The target was the IPT/TIG domain of cyclomaltodextrin glucanotransferase from Niallia circulans.

Target sequence: PTIGHVGPMMAKPGVTITIDGRGFGSSKGTVYFGTTAVSGADITSWEDTQIKVKIPAVAGGNYNIKVANAAGTASNVYDNFE

Starting antibody Fv, numbered sequentially along each chain: VH: QVQLQESGPGLVKPSETLSLTCTVSGFSGKYYRDHWVRQAPGKGLEWLGVIKYTGFALYNTPFTSRLTISVDTSKNQFSLKLSSVTAADTAVYYCARQSRSSIDHWGQGTLVTVSS VL: EIVLTQSPDFQSVTPKEKVTITCRASQSVYEFLHWYQQKPDQSPKLLIKHASTLVSGIPSRFSGSGSGTDFTLTINSLEAEDAATYYCQQVYSLPYTFGQGTKLEIK

All structures were modeled, and the changes in binding are predictions that have not been tested by experiment.

Trial 1 combined heavy R33H and K52V, and modeled binding moved downward relative to the starting design, the initial reference. Heavy R33 had lain against target H5 and M9 and hydrogen-bonded to Y78, while heavy K52 had contacted target H5 and Y78. The variant could not be placed reliably, leaving the cause unresolved.

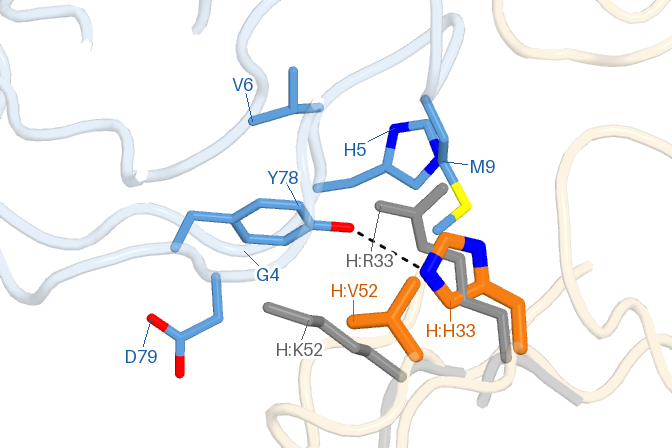
Heavy R33H and K52V near target H5, M9 and Y78, with old side chains gray, new ones orange and target residues blue. The close-ups each come from a single predicted structure, whose polar contacts are dashed; the discussion ignores those that don't recur across predictions.

Trial 2 introduced heavy Y31Q, V50S and F56N with light Y30F, and predicted affinity sank below the reference. The original residues had contacted a broad area, including target H5, V15, R22 and D79. No dependable binding arrangement emerged, and no single substitution could be blamed.

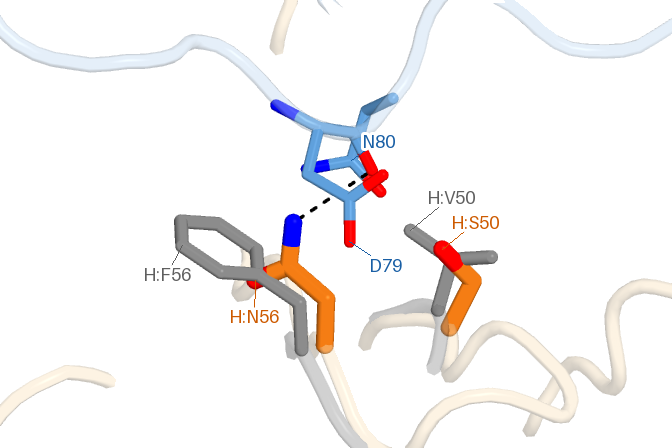
Heavy F56N and V50S with target D79 and N80, the old binder overlaid on the new pose.

In trial 3, heavy A57P, computed binding deteriorated. This CDR-H2 alanine had made no lasting target contact, and the variant's placement was uncertain. Proline may have distorted the backbone between heavy F56 and L58, both of which touched the target.

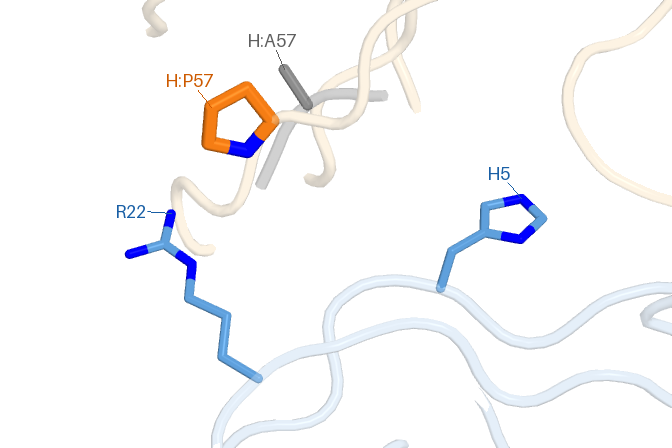
Heavy A57P with target H5 and R22.

Trial 4 made heavy K52A, which moved modeled binding upward and became the reference. Where lysine had rested against target H5 and Y78, alanine only grazed G4 and Y78. Heavy V50 and F56 lost contact with target H5, but light L94 gained it, heavy F56 reached target D20, and heavy R33 settled against target Y78. Removing the long, charged side chain may have let its neighbors fit better.

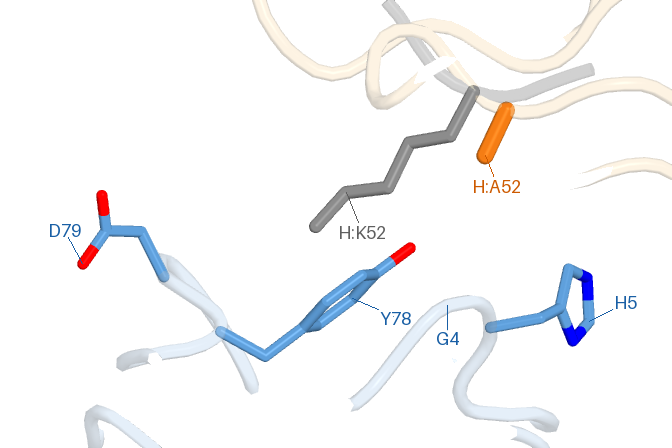
Heavy K52A near target G4, H5 and Y78.

In trial 5, the heavy R33H variant's predicted affinity rose slightly, and the substitution was kept. Histidine at this CDR-H1 position retained the contact with target H5 and the hydrogen bond to Y78, but gave up packing against M9 and Y78 and a bond to the V6 backbone. A compact polar ring apparently sufficed, although the contacts did not explain the gain.

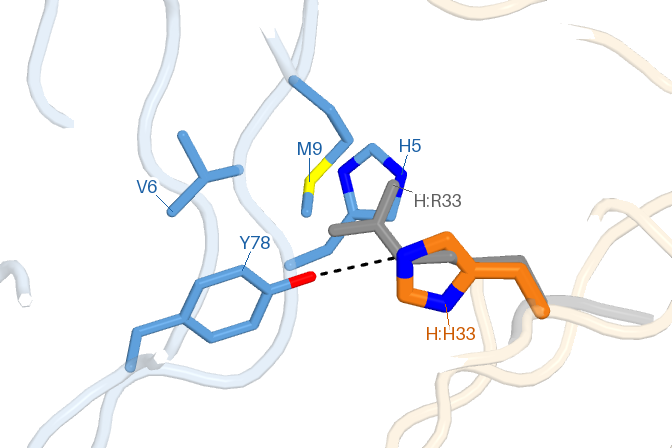
Heavy R33H among target H5, V6, M9 and Y78.

Trial 6 combined heavy Y31N and S101N with light V91T and L94V; computed binding improved, and all four were carried forward. In CDR-H3, heavy N101 kept serine's contact with target M10 and added hydrogen bonds to the M9 and M10 backbone, a role well suited to an amide. Neighboring heavy R100 also gained contact with target M10. Heavy N31 loosened from target D79 and N80, light V94 withdrew from target H5, and light T91, like valine, only brushed target P8. The gain could not be assigned to one substitution.

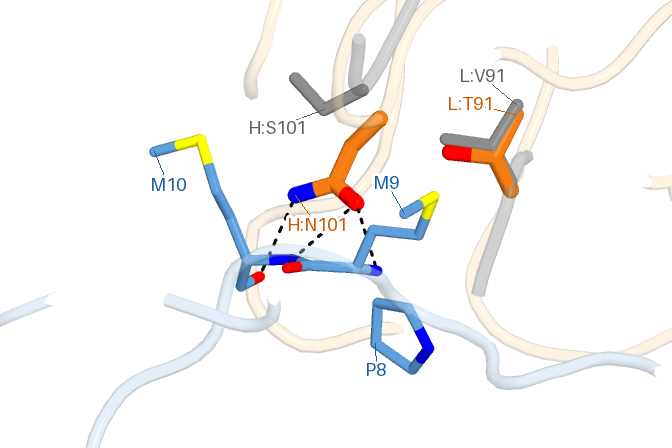
Heavy S101N and light V91T near target P8, M9 and M10.

After heavy R100K in trial 7, modeled binding moved neither up nor down, and the reference stood. Arginine had lain against target M10 and formed a salt bridge with E82, whereas lysine only skimmed them. Either the bridge contributed little, or a new contact between heavy N31 and target D79 compensated.

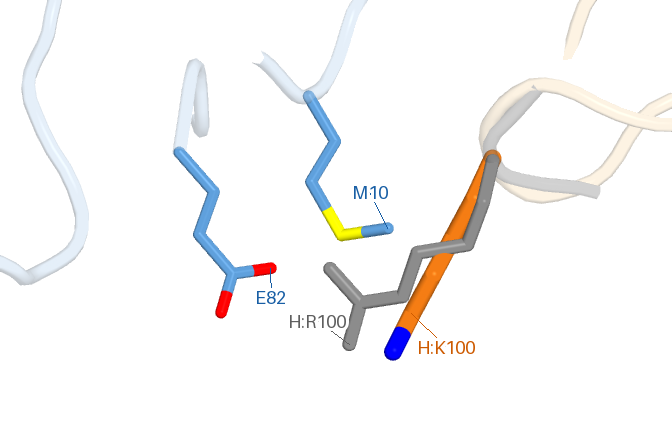
Heavy R100K beside target M10 and E82.

Trial 8 paired heavy F56N with R100K, and predicted affinity sank far below the reference. The phenyl ring had covered target G4, D20, G21 and R22, of which asparagine reached only G4. Heavy K100 contacted target M10 and bonded to N80. Since R100K alone had been neutral, F56N was the likely cause: a small polar amide would poorly replace a flat ring over glycine-containing strands.

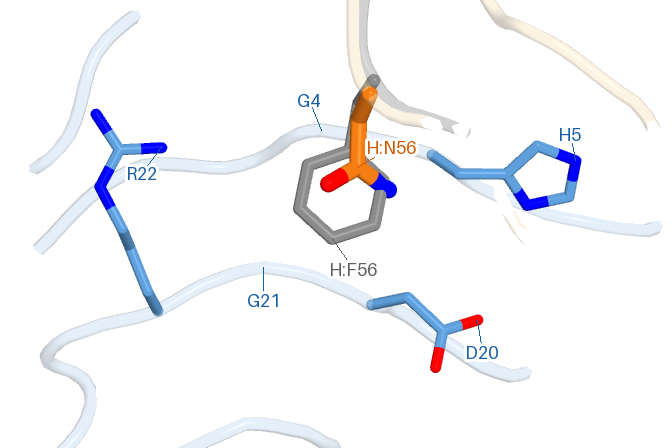
Heavy F56N with target G4, H5, D20, G21 and R22.

For the heavy H33R reversion in trial 9, computed binding persisted essentially unchanged, and histidine stayed. Arginine kept contact with target M9 and bonded to the V6 backbone, but lost histidine's interactions with H5 and Y78. Together with trial 5, this suggested little preference between the two residues.

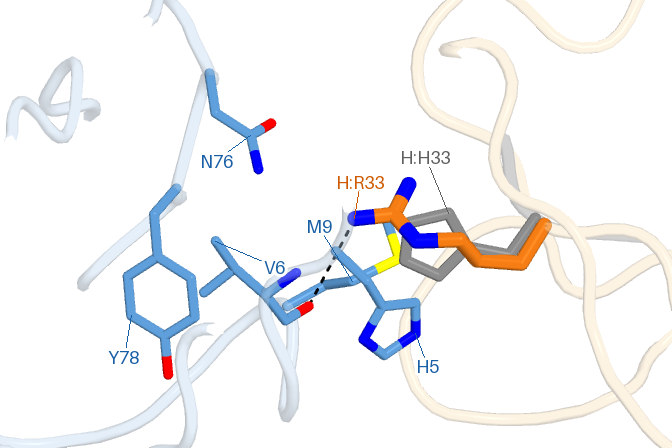
Heavy H33R near target H5, V6, M9 and Y78.

Trial 10 introduced heavy H33R, A52I and N101S with light T91V, and modeled binding moved slightly downward. Heavy R33 bonded to target H5 and V6, and heavy I52 still met target H5. However, heavy S101 lacked asparagine's backbone bonds, light V91 made no stable contact, and heavy Y53 and T54 lost bonds to target D79 and G4, respectively. Isoleucine may have been somewhat bulky for CDR-H2, but its effect was not isolated.

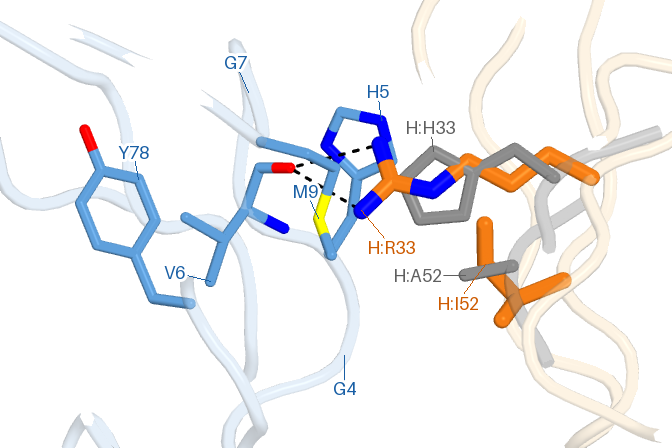
Heavy H33R and A52I around target G4, H5, V6 and M9.

In trial 11, heavy H33R with light Y30D, predicted affinity fell below the reference. Arginine preserved histidine's contacts, but the CDR-L1 aspartate scarcely reached target V15, on which tyrosine had rested. Light F32 and Y92 also lost packing against target A11 and T16, respectively. With H33R neutral alone, the loss probably came from exchanging an aromatic ring for a short, charged group beside a hydrophobic residue.

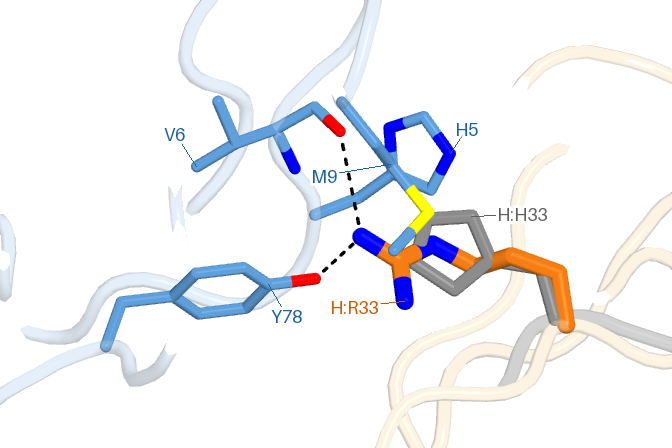
Heavy H33R with target H5, V6, M9 and Y78.

Trial 12 combined heavy N31Y, H33R and A52K with light Y30E, and computed binding deteriorated sharply. No reliable complex was obtained, so new contacts could not be read. The result was consistent with trials 4 and 11, which disfavored lysine near target H5 and an acid near target V15, but did not separate the causes.

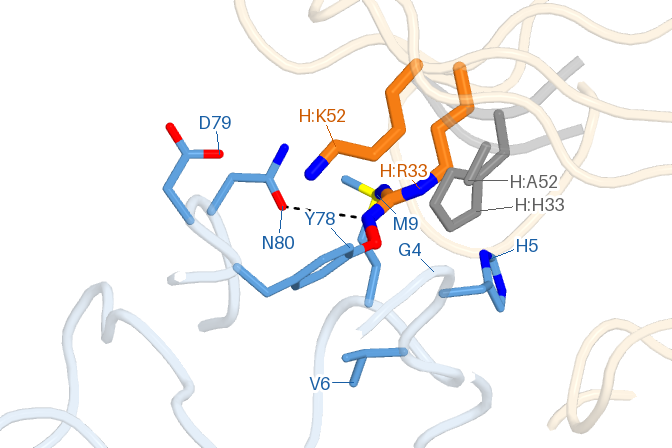
Heavy H33R and A52K with target H5, M9 and Y78.

Heavy N101S, in trial 13, left modeled binding about level and the reference in place. Serine still touched target M10 but lost the backbone hydrogen bonds, while heavy K30 gained a salt bridge to target D79 and heavy R100 a bond to the target N80 backbone. The asparagine's bonds thus appeared replaceable and were unlikely to account alone for trial 6.

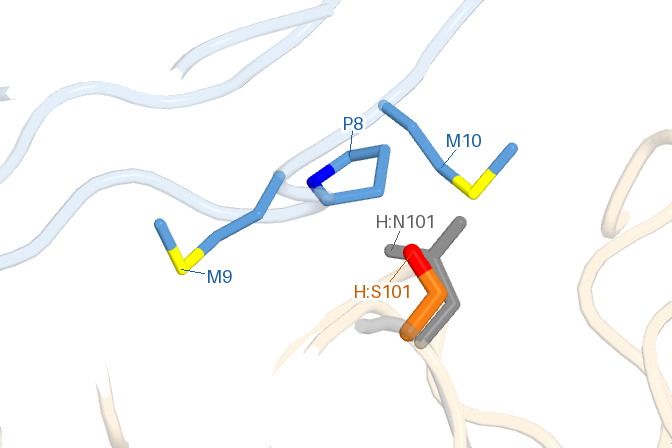
Heavy N101S beside target P8, M9 and M10.

Trial 14 paired heavy A52V with Q98E; predicted affinity rose, and the variant became the reference. Valine maintained the contact with target H5, and the CDR-H3 glutamate lay against target M9, where glutamine had made no persistent contact. Heavy F56 regained target H5 and heavy N101 spread onto target P8 and M9, although heavy Y53 and T54 lost their bonds to the target backbone. Closer packing may explain the gain, but neither substitution was tested alone. Heavy H33 and V52, unfavorable together in trial 1, now coexisted, suggesting that their effect depended on the surrounding residues.

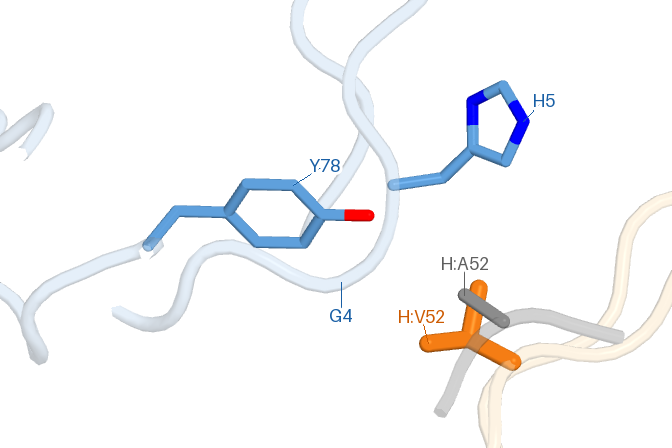
Heavy A52V near target G4, H5 and Y78.

With heavy S99T in trial 15, computed binding remained about the same, and the substitution was not kept. Both residues only grazed target M9, so the extra methyl group apparently added little. New contacts from heavy K30 and N31 to target F81, and from light Y92 to target T16, brought no evident benefit.

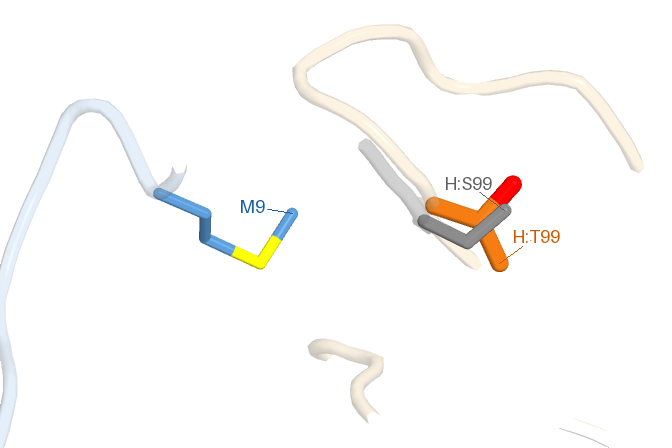
Heavy S99T beside target M9.

The best design was that of trial 14, carrying heavy Y31N, R33H, K52V, Q98E and S101N with light V91T and L94V. Its predicted binding was far better than that of the start, with moderate confidence in the modeled interface.

Final sequence: VH: QVQLQESGPGLVKPSETLSLTCTVSGFSGKNYHDHWVRQAPGKGLEWLGVIVYTGFALYNTPFTSRLTISVDTSKNQFSLKLSSVTAADTAVYYCARESRNSIDHWGQGTLVTVSS VL: EIVLTQSPDFQSVTPKEKVTITCRASQSVYEFLHWYQQKPDQSPKLLIKHASTLVSGIPSRFSGSGSGTDFTLTINSLEAEDAATYYCQQTYSVPYTFGQGTKLEIK

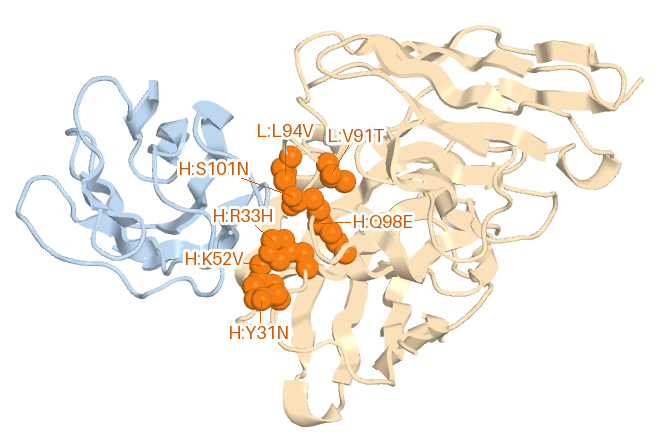
The final complex, with the target pale blue, the binder pale orange and side chains that differ from the start as orange spheres.

Overall, the predictions favored aromatic cover at two sites: heavy F56 over target G4, H5 and D20 to R22, and light Y30 against target V15. Heavy L58 on target H5 and D20, and light F32 and Y92 around target P8, supported these patches but were never varied. Near target H5, they favored a small nonpolar residue at heavy 52, alanine or, in a suitable context, valine, and accepted either histidine or arginine as a hydrogen-bonding residue at heavy 33. Heavy E98, R100 and N101 covered target M9 and M10, although the salt bridge and backbone bonds there could each be given up. The changes to avoid, on these predictions, were lysine at heavy 52, proline at heavy 57 and, by inference from combined substitutions, a small polar residue at heavy 56 or an acid at light 30.